Client: The target is phosphatidylserine decarboxylase from Sordariomycetes, possibly one domain of it: MREFEPTDITRYPTFEDFFTRAHKAGSRPICDADDPSRAVVVADSRVVVFNSVNEAKALWIKGKNFSLANLVMNNDVSDDFKHAAIASFRLSPQDYHRYHSPVQGEVKTYQSLPGDYYQVDPVALQSKVDILTRNRRDYVVIETREFGKVLFAAIGATDVGSVHIYNKYRSAGTKINKGDELGVFQFGGSSIIVAFQYRRIKFDDDLLRLSEQKIQTSVEVGMSLGCATQDLQDRSSPF

The starting minibinder is: MYLKKDGLIVELTIHERPNSDEIPEFILFVDDGKGKEKEYRFTMEEVALDDILDYIKDVLKEEFGKDVEDLDEDDFYN

Co-folded model of the target and the binder:
Amino acid sequence: MREFEPTDITRYPTFEDFFTRAHKAGSRPICDADDPSRAVVVADSRVVVFNSVNEAKALWIKGKNFSLANLVMNNDVSDDFKHAAIASFRLSPQDYHRYHSPVQGEVKTYQSLPGDYYQVDPVALQSKVDILTRNRRDYVVIETREFGKVLFAAIGATDVGSVHIYNKYRSAGTKINKGDELGVFQFGGSSIIVAFQYRRIKFDDDLLRLSEQKIQTSVEVGMSLGCATQDLQDRSSPF
Amino acid sequence: MYLKKDGLIVELTIHERPNSDEIPEFILFVDDGKGKEKEYRFTMEEVALDDILDYIKDVLKEEFGKDVEDLDEDDFYN
């Protein structure tokens, strides 16, 4: 509780109050805060990273129909993220449930996708049904200089109100600073998918190697995630 | 690793990133859904998935009475 404000457990009269609790200022420093080429971890969570969706499916995400196209249900968005590198963050009920921007940039688009209204049968959960693209989810696409476009998708439970990206980030043109609090999960299990355009990020080596061995890593908001790779066409290089 | 099946929860997480000078610590959490839950902490100088899976199977059998030889390897990667 020392990391949270209020720190007094009695100021959290309901499970929902505790579930949505805030950090104290300064308890989650942002790695290389003034360097826009440093991407950071978006939530207190367990993370895996992969250089492609195909690798993520082979090693971690077992949903039969998982794809960024199914996640976003928007052809213009999914076309931008062909061959994207992805980071998957999984939160547990005891975790801090507010999520933060990995990068600085500007909102290009926002979309809210309702989940299926069918009750999820435990037998169906044991099948290869892709929960990540069937649950309620909100996403923003962030336009950045350093990474190009970055997809930030917050995936909640099937219940209404489980995902809440704050209203100001729903408008195209809204400025985002690295580490800005983008929203909160309010109910149920929670996952975040962050996607980077092809060859626009180099994930930290330790995260990548652990993920290739199917091992998730405990991380906190603001820790290093990776760095932008040089793109000579985008950086006005003499080459 | 994360498994949730028939009330059993098994989760494996590395706590310390291996870029530090310290040997990384793994946390294995098991909850049998019947009021017994326990954390197990161990270190491993060279990460080897097969050895980790063997350790998890031994813990489940010895501490929780769960025979997991019939579980699909995919059950541990959800």
């Amino acid at each position: 509780m020392r990391e949270f404000e209020p720190t007094d457990i009695t100021r959290y009269p309901t499970f929902e109050d505790f579930f949505t609790r805030a950090h104290k200022a300064g308890s989650r420093p942002i790695c290389d805060a003034d360097d826009p080429s440093r991407a950071v971890v978006v939530a207190d969570s367990r993370v895996v990273v992969f250089n492609s969706v195909n690798e993520a499916k082979a090693l971690w995400i077992k949903g039969k129909n998982f794809s960024l196209a199914n996640l976003v249900m928007n052809n213009d968005v999914s076309d931008d993220f062909k061959h994207a590198a992805i980071a998957s963050f999984r939160l547990s009920p005891q975790d801090y449930h507010r999520y933060h921007s990995p990068v600085q940039g500007e909102v290009k688009t926002y979309q809210s996708l309702p989940g299926d209204y069918y009750q999820v049968d435990p037998v169906a959960l044991q099948s290869k049904v892709d929960i990540l693209t069937r649950n309620r989810r909100d996403y923003v696409v962030i336009e950045t200089r350093e990474f190009g476009k970055v997809l930030f998708a917050a995936i909640g439970a099937t219940d209404v109100g489980s995902v809440h990206i704050y209203n100001k980030y729903r408008s195209a043109g809204t400025k985002i600073n690295k580490g800005d609090e983008l929203g909160v999960f309010q109910f149920g299990g929670s996952s975040i998918i962050v996607a980077f355009q092809y060859r626009r990020i180099k994930f930290d080596d330790d995260l990548l190697r652990l993920s290739e061995q199917k091992i998730q890593t405990s991380v906190e908001v603001g820790m290093s995630l990776g760095c932008a790779t040089q793109d000579l066409q985008d950086r006005s290089s003499p080459f | 690793m994360y498994l949730k099946k028939d009330g059993l929860i098994v989760e494996l997480t590395i706590h310390e990133r291996p870029n530090s000078d310290e040997i990384p610590e793994f946390i294995l959490f098991v909850d049998d859904g019947k009021g017994k839950e326990k954390e197990y902490r161990f270190t491993m100088e060279e990460v080897a998935l097969d050895d980790i899976l063997d350790y998890i199977k031994d813990v489940l059998k010895e501490e929780f009475g769960k025979d997991v030889e019939d579980l699909d390897e995919d059950d541990f990667y959800n």

Where does it sit?

Consultant: All structures and binding outcomes here are computed predictions, not measurements. The binder's second strand pairs with the backbone of target Gln216 and Ser218, beside a nonpolar patch around Leu210 and Ile215. Salt bridges flank it, from binder Glu11 to target Arg90 and from binder Arg17 to target Asp204 and Asp206.

Client: Does the R17K mutation gain or lose affinity relative to the start?

Consultant: It loses predicted affinity. Besides its salt bridges, the loop's arginine hydrogen-bonds to the backbone of target Ser224. Lysine keeps the charge but probably cannot reproduce that network, and the design has no reliable placement.

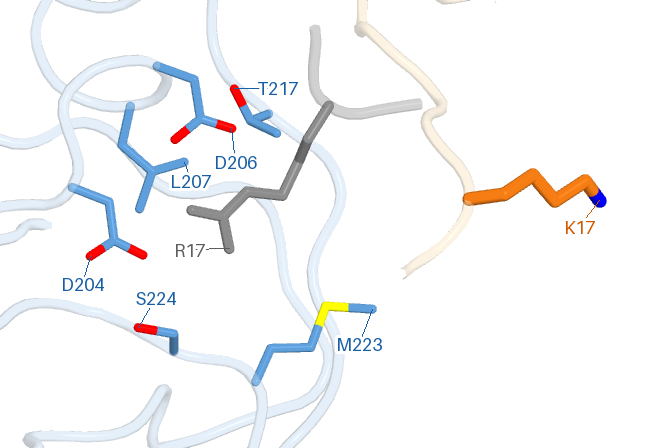
R17K overlaid on the earlier pose, with the old side chain gray, the new orange, and target residues including Asp204, Asp206 and Ser224 blue. Here and below, any dashes link polar atoms that lie close in one sampled model; the discussion ignores those that don't recur across predictions.

Client: Is I14A an improvement or a regression?

Consultant: A predicted improvement, and it carries forward. Alanine keeps the strand pairing and contact with target Leu210 and Thr217, while giving up Ile215. The binder shifts, so removing the branched side chain may let the strand settle better.

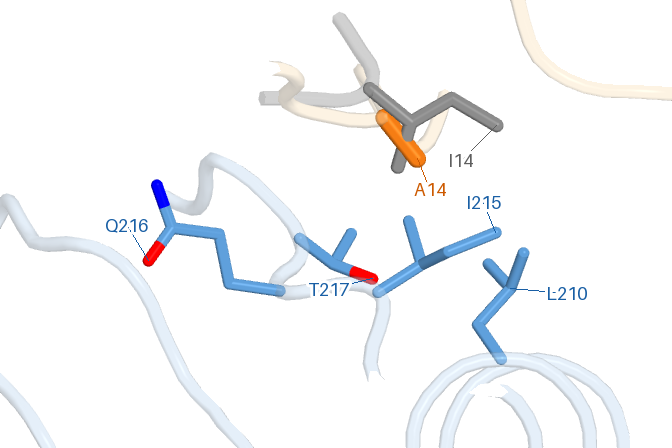
I14A beside target Leu210, Ile215 and Thr217.

Client: Which binds more tightly, a design with A14Y, P24V and F76Y or the best design so far?

Consultant: The best design so far, by a large predicted margin. Binder Ala14 and Pro24 rest against target Leu210, while binder Phe76 grazes target Lys62. The variant cannot be placed reliably, and no single mutation can be blamed.

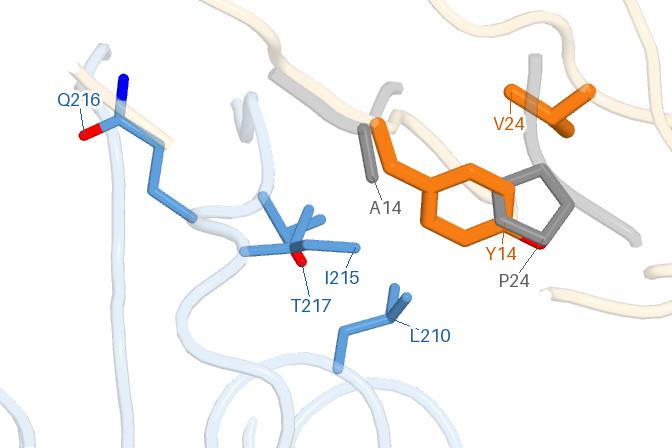
A14Y and P24V near target Leu210 and Ile215.

Client: Do T13Q, A14N and H15Q together gain or lose affinity?

Consultant: They lose a great deal of predicted affinity. The original strand residues all meet target Ser218, and the threonine hydrogen-bonds to target Gln216. Three consecutive amides may disturb the pairing, but their placement is uncertain.

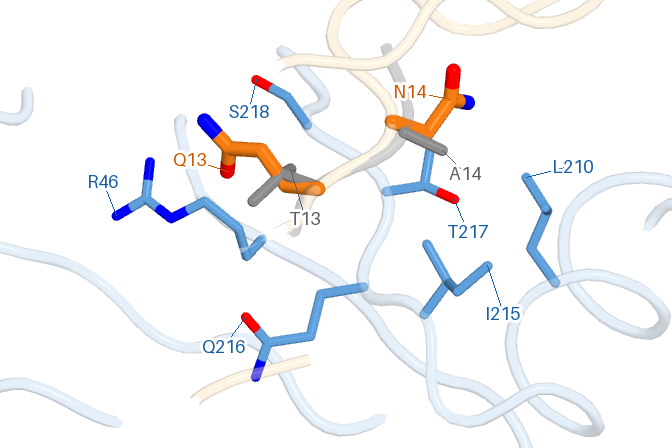
A14N and T13Q near target Arg46, Gln216 and Ser218.

Client: Is M1S an improvement or a regression?

Consultant: Neither; it is predicted to perform on par, so methionine stays. In the first strand, serine trades packing against target Ile215 for a backbone hydrogen bond and contact with Lys214, apparently an even exchange.

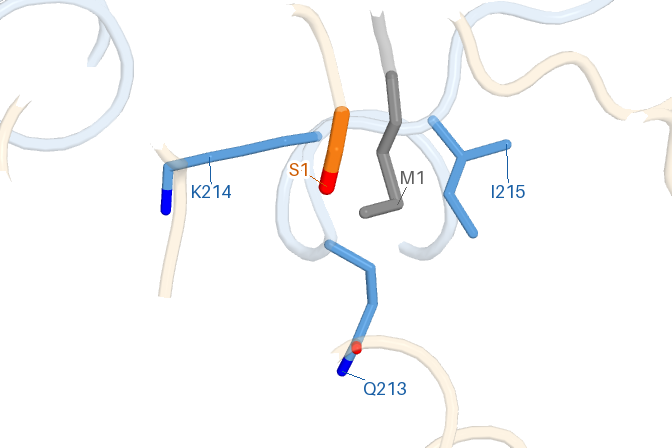
M1S beside target Lys214 and Ile215.

Client: Which binds more tightly, a design with H15L, E16P and V47I or the best design so far?

Consultant: Neither; they are predicted to be equivalent, and nothing is kept. Proline removes a negative charge near target Asp206 and meets Ser218 and Met223. That may be offset by leucine making less contact with target Ser218 than histidine, and isoleucine losing valine's faint contacts.

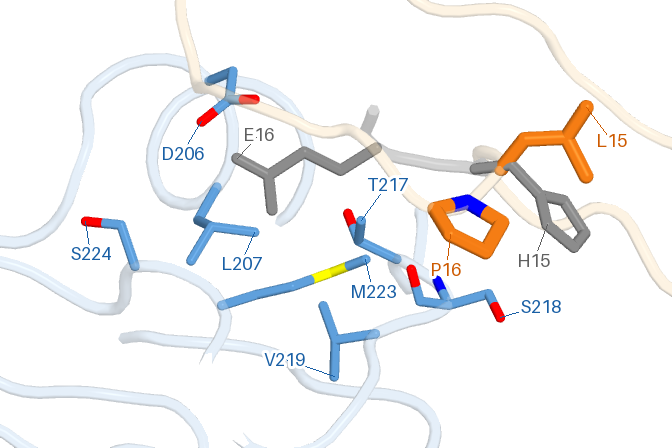
E16P and H15L near target Asp206, Ser218 and Met223.

Client: Do L12V, A48K and E73Y gain or lose affinity?

Consultant: They gain predicted affinity, and all carry forward. Where glutamate only brushes target Lys214, binder Tyr73 lies against target Gln213 and Lys214 and hydrogen-bonds to the backbone from Glu212 to Lys214. Binder positions 12 and 48 make little contact before or after, so tyrosine is the likeliest contributor, though it is not tested alone.

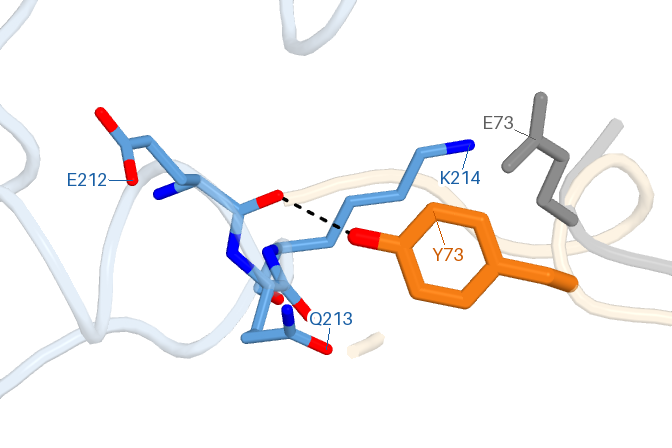
E73Y beside target Glu212, Gln213 and Lys214.

Client: Is A14L with E16L an improvement or a regression?

Consultant: A large predicted regression. Binder Leu14 keeps the strand pairing but loses target Leu210, and binder Leu16 finds no lasting partner. The pose shifts, drawing the first strand off target Pro122, Val123 and Ile215, which may add to the cost.

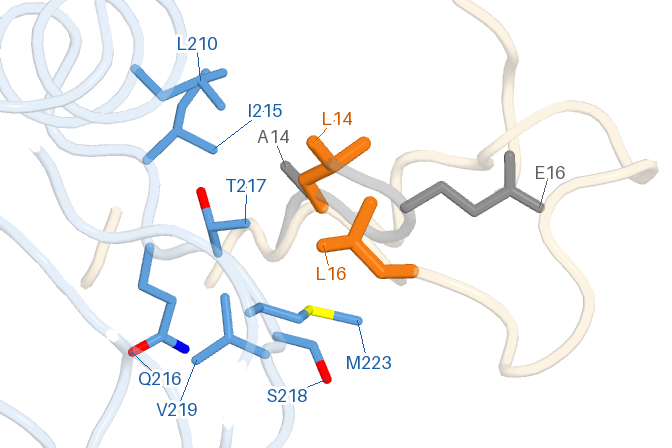
A14L and E16L near target Leu210, Thr217 and Ser218.

Client: Which binds more tightly, A14R or the best design so far?

Consultant: They look equivalent in the predictions, so alanine stays. Arginine keeps alanine's contacts and adds a salt bridge to target Asp206, perhaps offsetting contacts lost by binder His15 and Asn78. Size alone evidently doesn't govern this position.

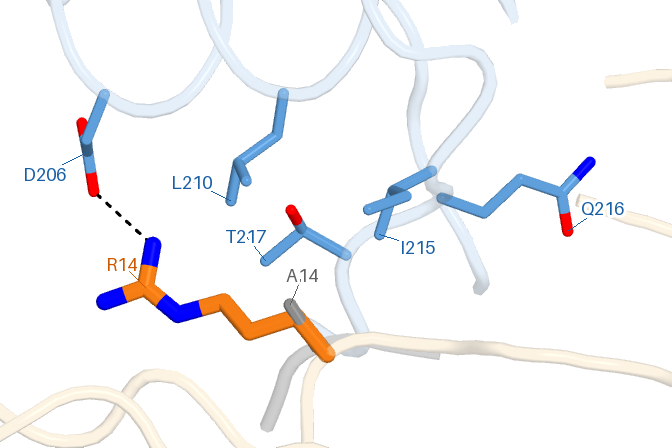
A14R beside target Asp206, Leu210 and Thr217.

Client: Does L49E gain or lose affinity?

Consultant: Neither gain nor loss is predicted, so leucine stays. On the binder's first helix, it leans on target Arg209 and Gln213, whereas glutamate makes no lasting contact. In the shifted pose, binder Glu11 and Thr13 regain hydrogen bonds to target Gln216, which may compensate.

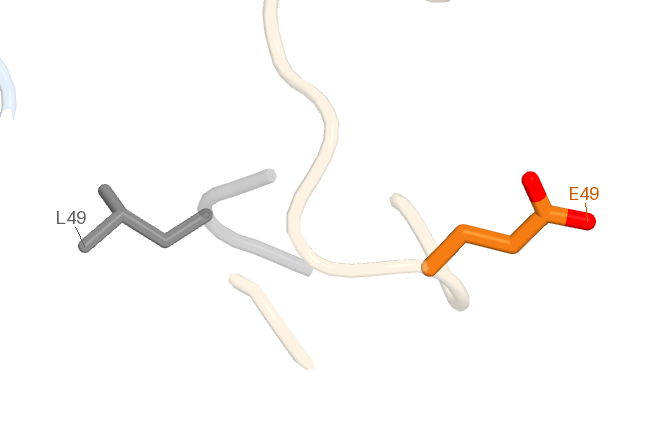
L49E, with the old binder overlaid on the new pose and no target residue close enough to draw.

Client: Is E11P with D74T an improvement or a regression?

Consultant: A large predicted regression, with no dependable pose. Binder Glu11 supplies the salt bridge to target Arg90, and binder Asp74's backbone bonds to target Lys62. Proline removes the charge and suits strands poorly, making it a plausible but unproven cause.

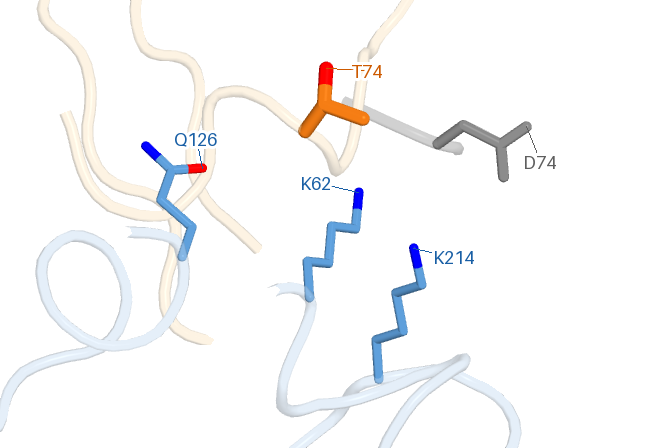
D74T overlaid on the earlier pose, near target Lys62, Gln126 and Lys214.

Client: Which binds more tightly, a design with A14M, H15L and P18K or the best design so far?

Consultant: The best design so far is predicted to. Methionine keeps alanine's contacts, while leucine meets target Ser218 less than histidine does. Lysine, replacing a proline with no stable partner, forms a salt bridge with target Glu220 and touches Met223. These contacts don't readily explain the loss.

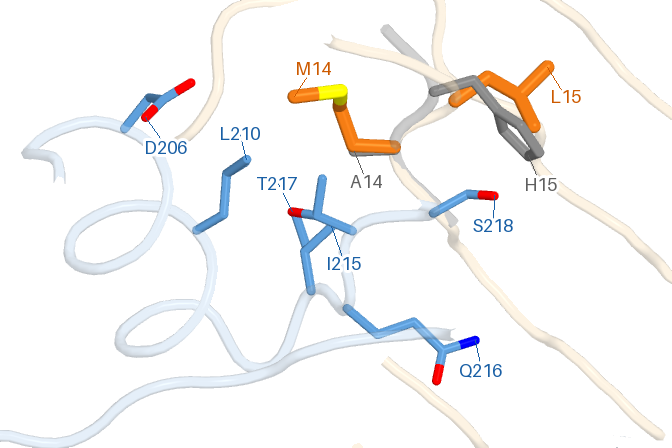
A14M and H15L near target Leu210, Thr217 and Ser218.

Client: Do R17K, Y73L and D74R gain or lose affinity?

Consultant: They lose predicted affinity. All three loop positions disengage: binder Arg17's bonds to target Asp204 and Ser224 go, as do binder Tyr73's backbone contacts and binder Asp74's bond to target Lys62. Leucine lacks tyrosine's hydroxyl, and R17K is already unfavorable alone, so the cost may be shared.

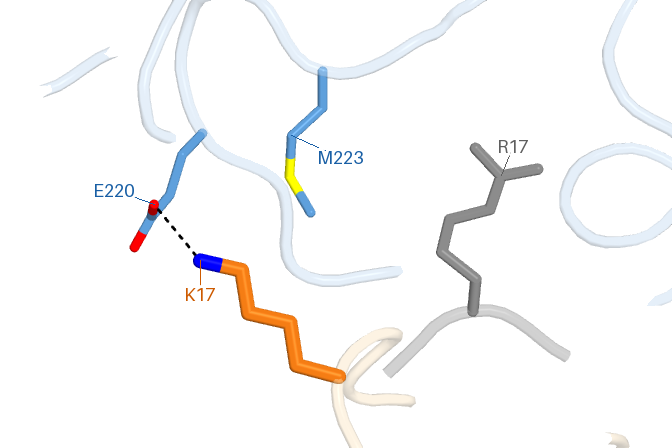
R17K near target Glu220 and Met223, with the old binder overlaid on the new pose.

Client: Is E25S an improvement or a regression?

Consultant: A predicted improvement, and it is kept. Neither residue at this third-strand position consistently reaches the target, so direct contacts don't explain it. Hydrogen bonds to target Gln216 return, but they also return in designs that fare worse.

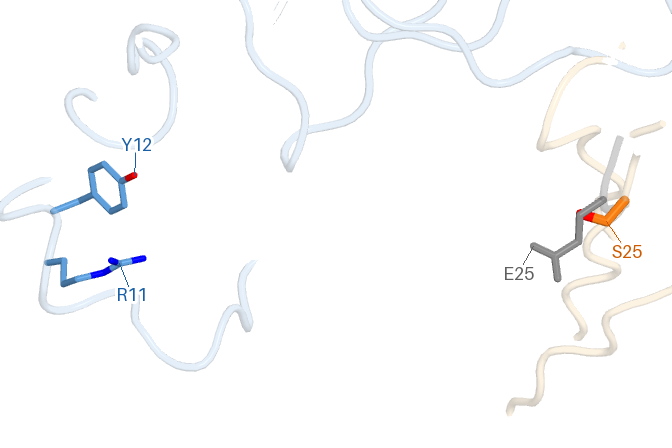
E25S with target Arg11 and Tyr12.

Client: Which binds more tightly, a design with P18N, M44Q and D74E or the best design so far?

Consultant: The new design is predicted to, and all three loop mutations carry forward. Position 74 swaps a backbone bond to target Lys62 for a salt bridge with Lys214, perhaps through glutamate's longer reach. Asparagine drops proline's contact with target Asp206, and position 44 still just skims target Arg209. The salt bridge is a plausible contributor, but is not isolated.

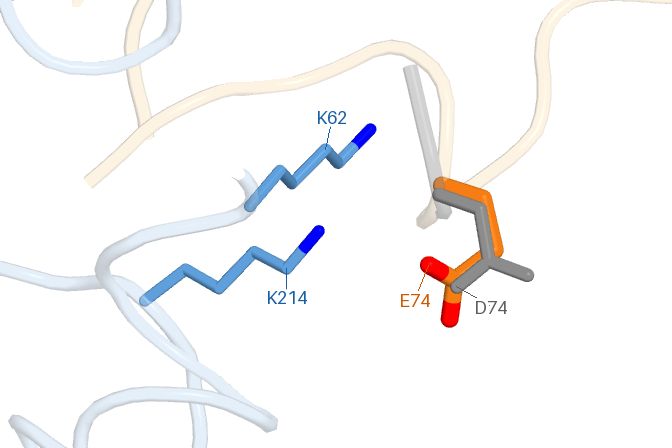
D74E near target Lys62 and Lys214.

Client: Does E16F with N18P gain or lose affinity?

Consultant: It gains predicted affinity, and both are kept. Two polar loop residues without lasting contacts become nonpolar ones: binder Phe16 covers target Asp206, Leu210 and Thr217, and binder Pro18 nestles against target Leu207, Val219 and Met223. That packing seems to outweigh binder Arg17's lost salt bridge to target Asp204.

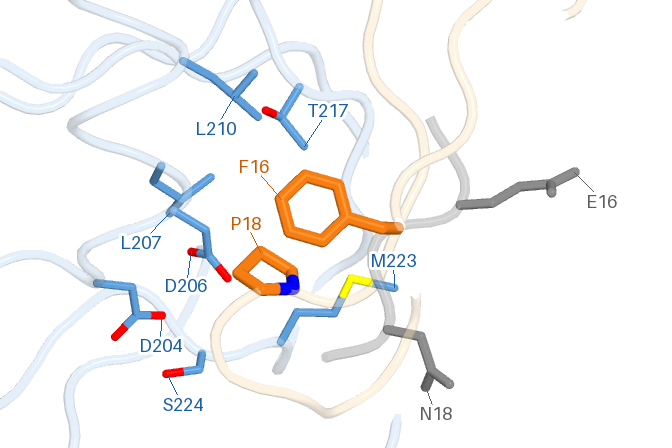
N18P and E16F near target Leu207, Leu210 and Met223, with the old binder overlaid on the new pose.

Client: Is F16N an improvement or a regression?

Consultant: A large predicted regression. Asparagine retains none of the ring's contacts, and binder Pro18 leaves target Leu207 and Val219 as the pose shifts. Binder Arg17 regains both salt bridges without rescuing the design, suggesting that the aromatic packing matters more here.

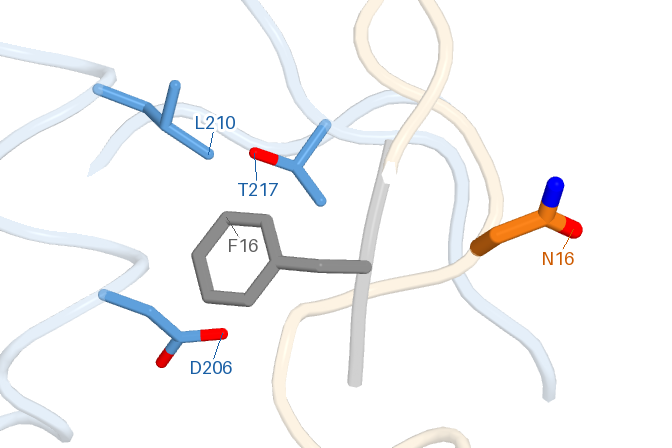
F16N near target Asp206, Leu210 and Thr217.

Client: Which binds more tightly, A14L alone or the best design so far?

Consultant: The best design so far, by a wide predicted margin. Leucine preserves the strand pairing and reaches target Leu210, but binder Phe16 loses that residue and binder Pro18 loses target Leu207. Leucine may be displacing the loop from its preferred seat.

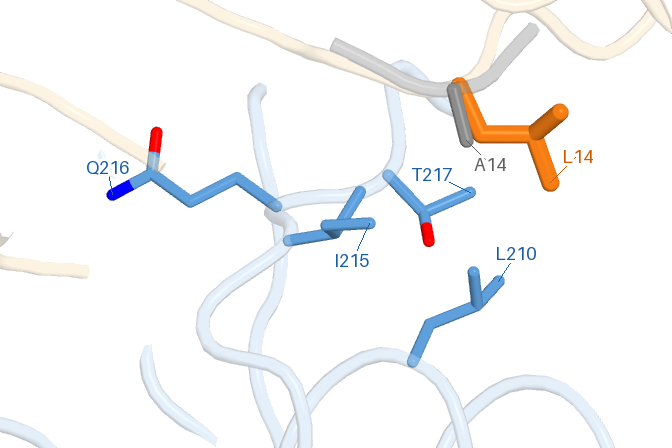
A14L beside target Leu210, Ile215 and Thr217.

Client: Which design is best overall?

Consultant: The one carrying L12V, I14A, E16F, E25S, M44Q, A48K, E73Y and D74E, with Pro18 restored. It is predicted to bind far better than the start, with a confidently modelled interface: MYLKKDGLIVEVTAHFRPNSDEIPSFILFVDDGKGKEKEYRFTQEEVKLDDILDYIKDVLKEEFGKDVEDLDYEDFYN

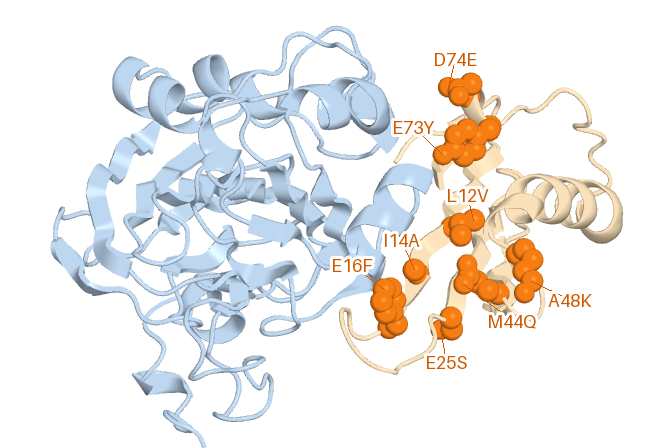
The final complex, with the target pale blue, the binder pale orange, and side chains that differ from the start as orange spheres.

Client: What does this target want from a binder?

Consultant: The predictions favor a strand paired with target Gln216 and Ser218, with binder Glu11 facing target Arg90 and binder Thr13 bonding to target Gln216. Alanine suits binder position 14, and arginine is tolerated in an earlier design. In the following loop, aromatic Phe16 and nonpolar Pro18 cover the target patch around Leu207, Leu210 and Met223. Near the binder's end, Tyr73 offers a ring and hydrogen bonding, and Glu74 a negative charge, to target Gln213 and Lys214.

They disfavor leucine at binder position 14, asparagine in place of Phe16, and lysine in place of a salt-bridging Arg17. Proline at 11 and amides across 13 to 15 also look risky, though that evidence comes only from combined mutations.